The surface that the binder covered on its target, an ArsR family transcriptional regulator from Halobacteria, had two parts: a helical face bearing both nonpolar and charged side chains, and the exposed edge of a β-strand.

Target sequence: MAARKPVHRGPDREDTPSPSAAELLDLLGDEYTRRVFEAVADEPRGGRAVAEAADVSRPTAYRRLNALKDAGLVTSECQVAIDGHHREQFVASAEELSVSLDDGDIEAVVEFN

Starting minibinder, 93 residues: PPPLRIRFGPSDEQRRAARRIRRAISRRIRRAFARLARRFDPETARFIAKIFEIAVGFVGTPIGPEVEVEGERLDLTLDFLAGRRARRRRRRQ

Modelled complex:
Amino acid sequence: MAARKPVHRGPDREDTPSPSAAELLDLLGDEYTRRVFEAVADEPRGGRAVAEAADVSRPTAYRRLNALKDAGLVTSECQVAIDGHHREQFVASAEELSVSLDDGDIEAVVEFN
Amino acid sequence: PPPLRIRFGPSDEQRRAARRIRRAISRRIRRAFARLARRFDPETARFIAKIFEIAVGFVGTPIGPEVEVEGERLDLTLDFLAGRRARRRRRRQ
Repeated sequence: MAARKPVHRGPDREDTPSPSAAELLDLLGDEYTRRVFEAVADEPRGGRAVAEAADVSRPTAYRRLNALKDAGLVTSECQVAIDGHHREQFVASAEELSVSLDDGDIEAVVEFN
Repeated sequence: PPPLRIRFGPSDEQRRAARRIRRAISRRIRRAFARLARRFDPETARFIAKIFEIAVGFVGTPIGPEVEVEGERLDLTLDFLAGRRARRRRRRQ
């Protein structure tokens, strides 16, 4: 449990809930989203590096990264490069997704680090 | 029948092996999901199809799906950190 965190609810308003199982399945059902997420899950990457690793255009990569951020599967942090410029790095915030169907009910659980 | 369990390891050797048998594994997953989906209403069957697409989409990747289908139960687990753990283990060798 020490490595597990609850879904953060800090500045989120109460009308901005965590994604449902249906929303997670729709998100990850998209091939480009899966490629982008895999690129970020492998290691932290800037958006350009994500596009290259996922073999998609930069606009496609950023659109999918933002969708993943909205769903809570990815976060971003700003890093200061050696030249003093700020570069946004994307990081997978989820460790595991479990989806189950039991007795006709579908449940999805995300574990965060 | 015994549950269908599929897991891909994070090592490069395991990933290459999984890619070589990827087609056969995907067919097994497709058959199991198709049989399961016929037991449910159309809305639930669409979710099952989505779960299938996700599972097959990650076959042969570092994330690697674990899929279990038994009777009318389905479990999919995606380990998002599997690739990072595999790389750390190899550096120790």

The binder laid its second helix against the target's helices and paired its second strand with the target's strand. All structures and effects on binding described here were computed, and none was measured. Each mutant was made from and compared with the template, the best binder up to that point.

The first mutant combined Glu53Gln and Phe58Glu in the binder's second helix. Glu53 had grazed target Gly29 and Arg34, while Phe58 had rested against Arg34. The result was a large predicted loss, and the complex could not be modelled reliably. Replacing a broad ring with a carboxylate may have removed useful packing, although neither edit was tested alone.

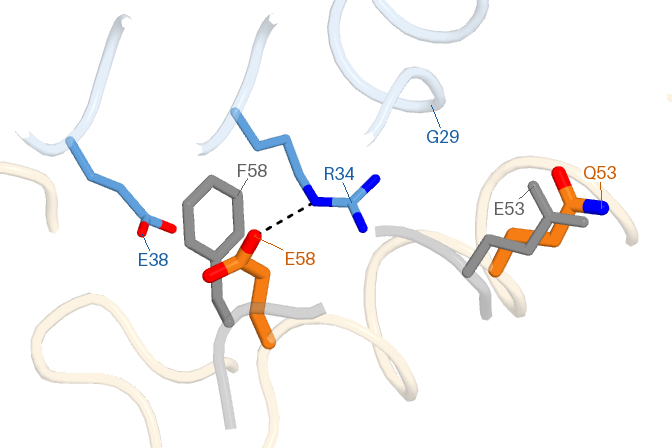
Phe58Glu and Glu53Gln near target Gly29, Arg34 and Glu38, with old side chains gray, new ones orange and target residues blue. Throughout, dashed lines are the polar contacts of just the one model drawn; a bond that most other predictions lack is treated as absent in the text.

Phe80Tyr added a hydroxyl to the loop residue after the binder's second strand. Phe80 had nestled among target Phe37, Ala94, Glu95, Glu96 and Leu97, its backbone hydrogen-bonded to that of Glu95. This mutant was predicted to bind far more weakly. No dependable binding mode emerged, perhaps because the pocket offered the hydroxyl neither room nor a partner.

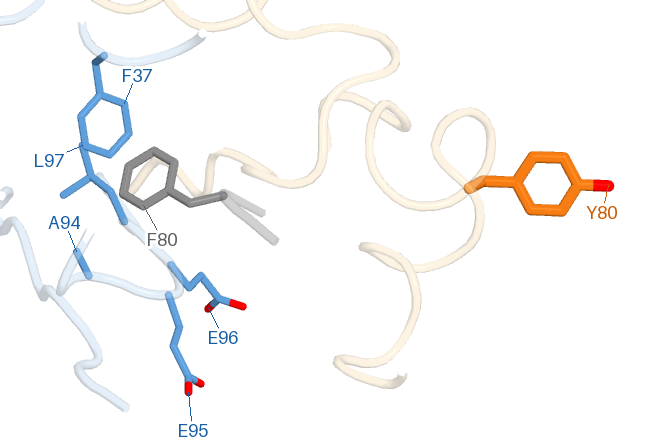
Phe80Tyr, laid onto the template's pose, with target Phe37 and Ala94 to Leu97.

Pro62Asp, at a loop residue that had brushed target Glu38, came with Phe80Arg in the same pocket. A much weaker binder was expected, and its placement was uncertain. Either an acid beside Glu38 or a charge against target Phe37 and Leu97 could have been responsible.

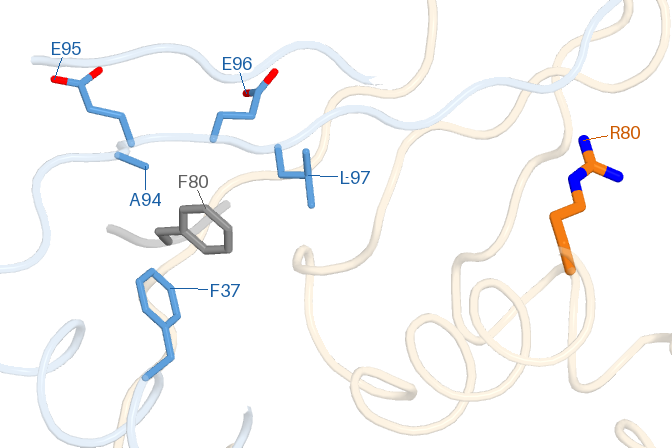
Phe80Arg, laid onto the template's pose, with target Phe37 and Ala94 to Leu97.

Leu81Phe enlarged a side chain in the binder's third helix that had leaned on target Glu95. Predicted binding was essentially unchanged, and the edit was not kept. The ring met the same glutamate, suggesting that extra nonpolar bulk had little to offer there.

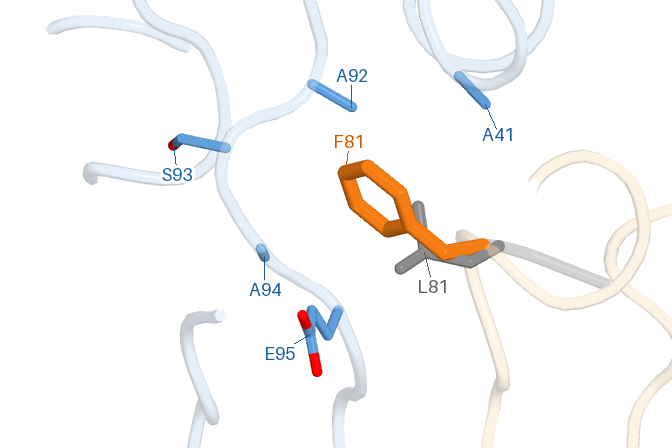
Leu81Phe with target Ala41 and Ala92 to Glu95.

Pro62Glu, beside target Glu38, was next paired with Phe80Tyr, at the ring that had touched target Phe37 and Leu97. The predicted loss was large, and the binder found no convincing position. Since the tyrosine had done as much alone, the glutamate's own effect remained unknown.

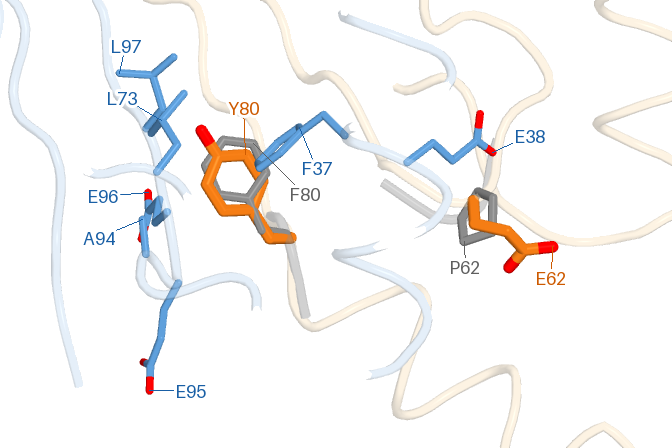
Phe80Tyr and Pro62Glu with target Phe37, Glu38, Leu73 and Ala94 to Leu97.

Phe40His altered a binder loop residue that had covered target Leu101 and Gly104, and Leu76Lys a strand residue whose backbone had bonded to target Val99. Together they were predicted to weaken binding greatly. The model gave no trustworthy arrangement; both edits put polar groups near nonpolar target side chains, a plausible cause.

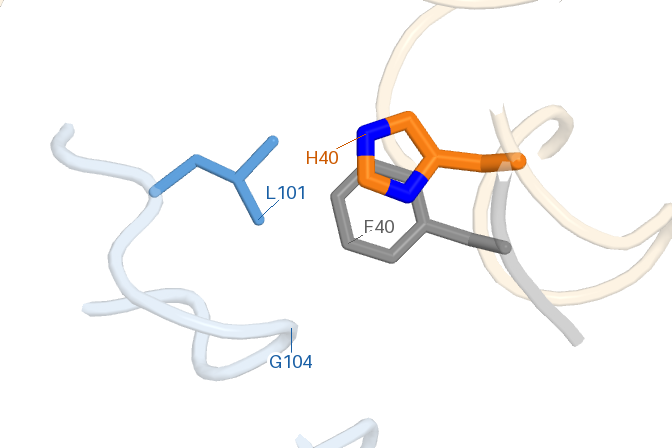
Phe40His with target Leu101 and Gly104.

Phe47Leu shrank a residue of the second helix that had contacted target Ala22, Leu25 and Ile106. The mutant was predicted to bind more tightly and became the template. Leucine reached the same residues, and the salt bridge to target Asp26 passed from binder Lys50 to Arg46. The smaller side chain may have fitted this aliphatic patch more comfortably, though the contacts alone did not explain the gain.

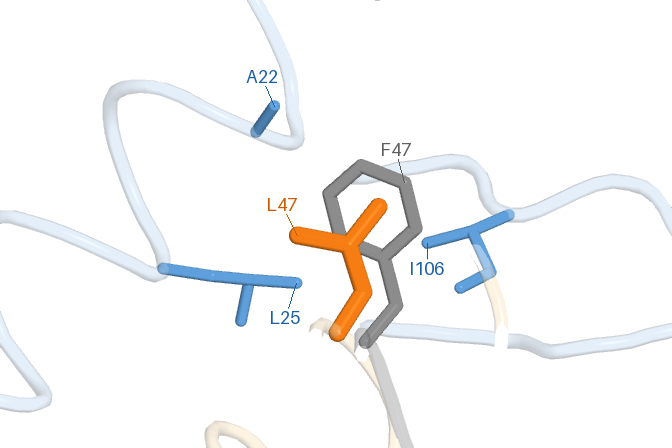
Phe47Leu with target Ala22, Leu25 and Ile106.

Thr61Arg changed a loop residue lying against target Glu38, while Phe80Thr replaced the ring in the pocket by target Phe37 and Leu97. The pair brought a predicted loss. Arg61 formed a salt bridge with Glu38, and Thr80 hydrogen-bonded to the backbone of target Ala94 and Glu95 but no longer reached Leu97. The new polar bonds apparently did not make up for the lost packing.

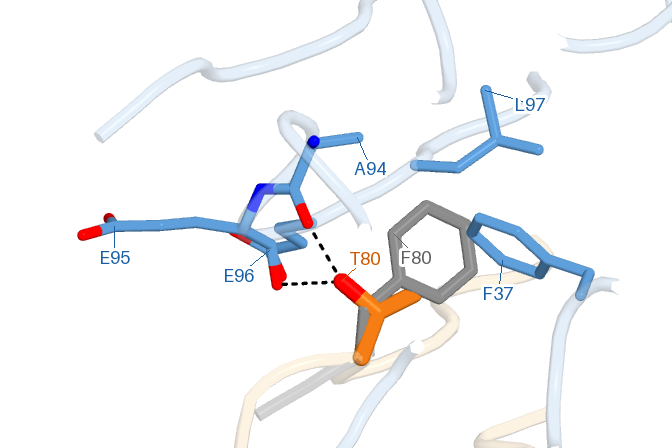
Phe80Thr with target Phe37 and Ala94 to Leu97.

Leu36Ile, at a first-helix residue touching target Leu101, accompanied Phe80His, at the ring next to target Phe37. This mutant was expected to be a far weaker binder, and no reliable complex was obtained. A polar ring may have suited the pocket poorly, or β-branching may have disturbed the helix.

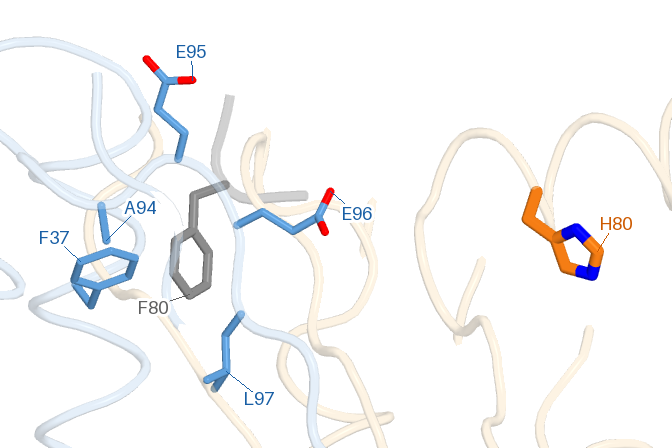
Phe80His, laid onto the template's pose, with target Phe37 and Ala94 to Leu97.

Arg73Lys and Leu76Asn both fell in the binder's second strand, where Arg73 had formed a salt bridge with target Asp102 and Leu76 had paired with target Val99. A large predicted loss followed, leaving the binding mode unresolved. Lysine retained the charge, so the likelier cause was asparagine, polar like the earlier lysine at 76 and a poor strand former.

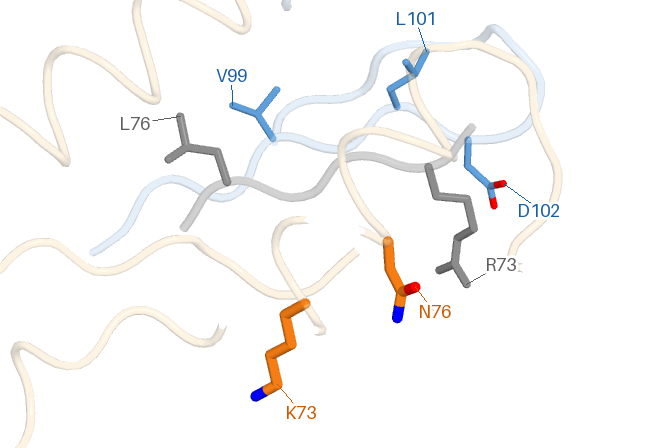
Leu76Asn and Arg73Lys, laid onto the template's pose, with target Val99, Leu101 and Asp102.

Phe80Met put a flexible chain in place of the ring that had lain between target Phe37 and the Ala94 to Leu97 stretch. Binding was predicted to be much weaker. Methionine preserved the local contacts, but binder Leu36 and Phe40 lost hold of target Leu101, and Phe40 of Gly104 too. The binder may have shifted as a whole, for reasons the pocket contacts did not reveal.

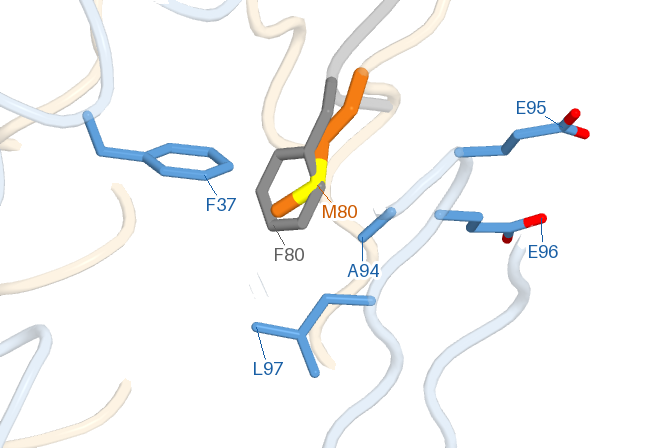
Phe80Met with target Phe37 and Ala94 to Leu97.

Lys50Arg exchanged basic residues at a helical position resting on target Leu25. It made no appreciable difference to predicted binding, and the template stood. Arginine kept that contact and added a salt bridge to target Asp26, perhaps redundant because binder Arg46 already supplied one.

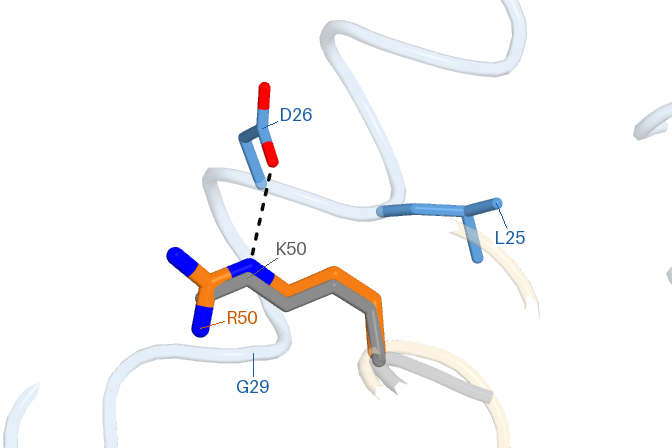
Lys50Arg with target Leu25, Asp26 and Gly29.

Leu74Ala trimmed a strand residue that had met target Leu101 through both side chain and backbone, and Phe80Ile replaced the ring beside target Phe37 and Leu97. The mutant was predicted to bind more weakly. The backbone bonds survived, but Ala74 lost its packing against Leu101 and Ile80 fell short of Leu97. Strand pairing probably needed this nonpolar support, though the two effects could not be separated.

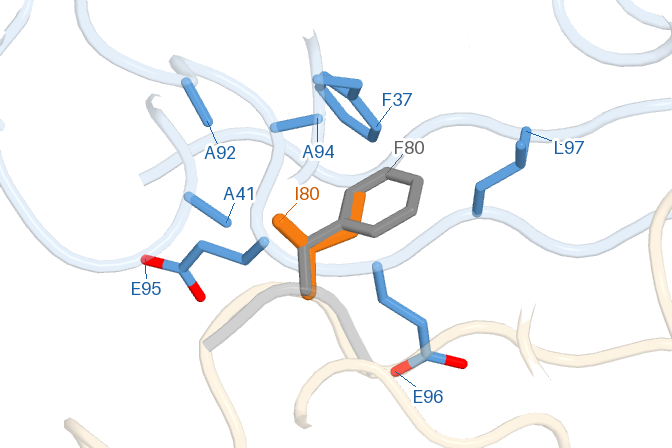
Phe80Ile with target Phe37, Ala41, Ala92 and Ala94 to Leu97.

Ile51Ala shortened a second-helix side chain that had touched target Leu25 and Val99. Predicted binding held level, and the edit was not adopted. Alanine only skimmed Leu25, but binder Leu76 now lay against Val99 and Thr61 hydrogen-bonded to target Glu38, which may have compensated.

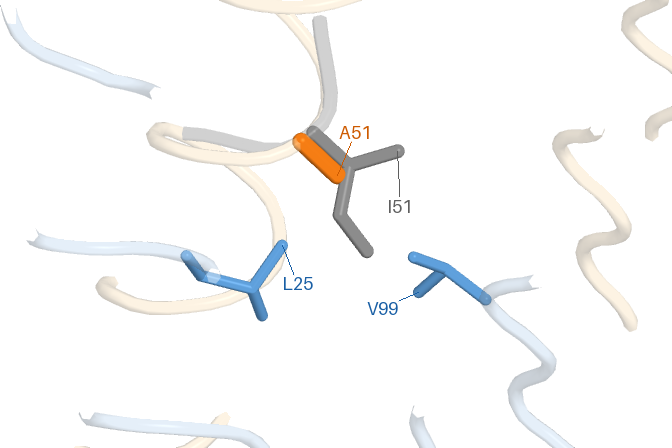
Ile51Ala with target Leu25 and Val99.

Arg73Tyr and Leu78Phe placed rings in the strand, where Arg73 had been salt-bridged to target Asp102 and Leu78 had paired with and leaned on target Leu97. The outcome was a large predicted loss. Tyr73 still touched Asp102 without the charge pairing, and Phe78 kept leucine's contacts. The missing salt bridge, crowding at Leu97, or both could have accounted for it.

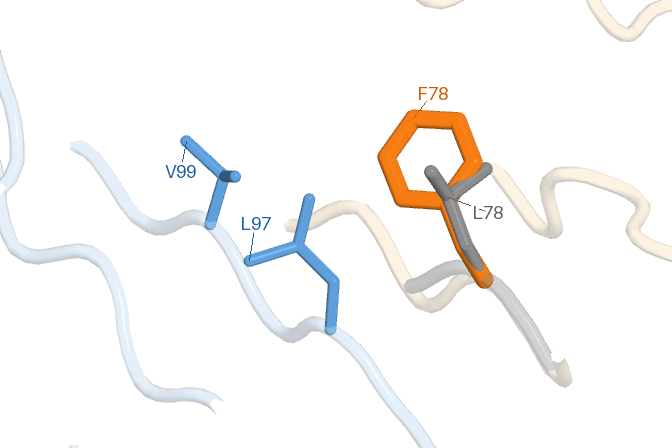
Leu78Phe with target Leu97 and Val99.

Phe52Gln changed a second-helix residue with no lasting target contact, and Leu81Gly removed the side chain that had leaned on target Glu95. A predicted gain made this mutant the template. Gln52 stayed clear of the target, whereas Gly81 formed a backbone hydrogen bond with Glu95 and binder Arg84 gained a salt bridge to it. Nearby in the helix, Ile51 reached target Ile106, Leu47 left Ala22, and Lys50 took Asp26 back from binder Arg46. Glycine may have let the backbone approach more closely, but neither edit could be credited alone.

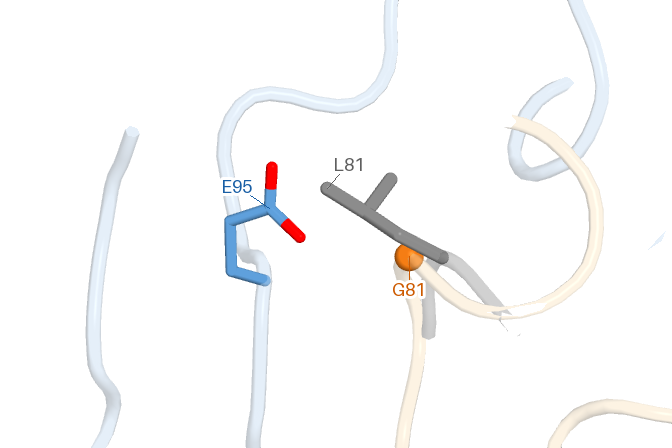
Leu81Gly with target Glu95.

Phe80Leu substituted a branched aliphatic group for the ring among target Phe37 and Ala94 to Leu97. The mutant was expected to bind about as well as the template and was not retained. Leucine kept the ring's contacts, including Leu97; binder Ala82 gained a backbone bond to target Ala94, while the new bonds to Glu95 from Gly81 and Arg84 lapsed. Aromaticity thus seemed dispensable if the shape was suitable.

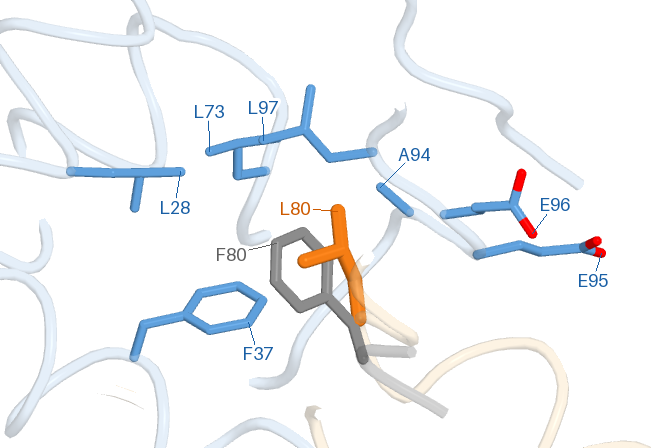
Phe80Leu with target Leu28, Phe37, Leu73 and Ala94 to Leu97.

The best design carried Phe47Leu, Phe52Gln and Leu81Gly. It had a confidently modelled interface and was predicted to bind far more tightly than the starting binder.

Final sequence: PPPLRIRFGPSDEQRRAARRIRRAISRRIRRAFARLARRFDPETARLIAKIQEIAVGFVGTPIGPEVEVEGERLDLTLDFGAGRRARRRRRRQ

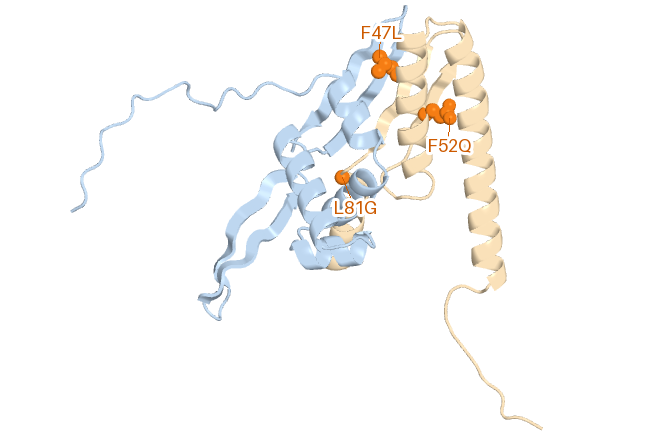
The final complex, with the target pale blue, the binder pale orange and side chains differing from the start as orange spheres.

Overall, the predictions favored backbone pairing of binder positions 74, 76 and 78 with target Leu101, Val99 and Leu97, supported by leucines at those positions and by Leu36 and Phe40 over target Leu101. At binder position 80 they favored phenylalanine or leucine; tyrosine and methionine fared badly, and every paired mutant with another residue there also lost ground. They preferred leucine to phenylalanine at 47, near target Ile106, and glycine at 81 together with glutamine at 52, while tolerating alanine at 51. On evidence from paired edits only, they favored keeping Phe58 against target Arg34 and Arg73 opposite target Asp102. Basic side chains suited the acidic rim at target Asp26, Glu43 and Glu95, but an added salt bridge did not by itself ensure a predicted gain. The changes to avoid were chiefly those that put polar groups into the nonpolar contacts or thinned the packing along the paired strands.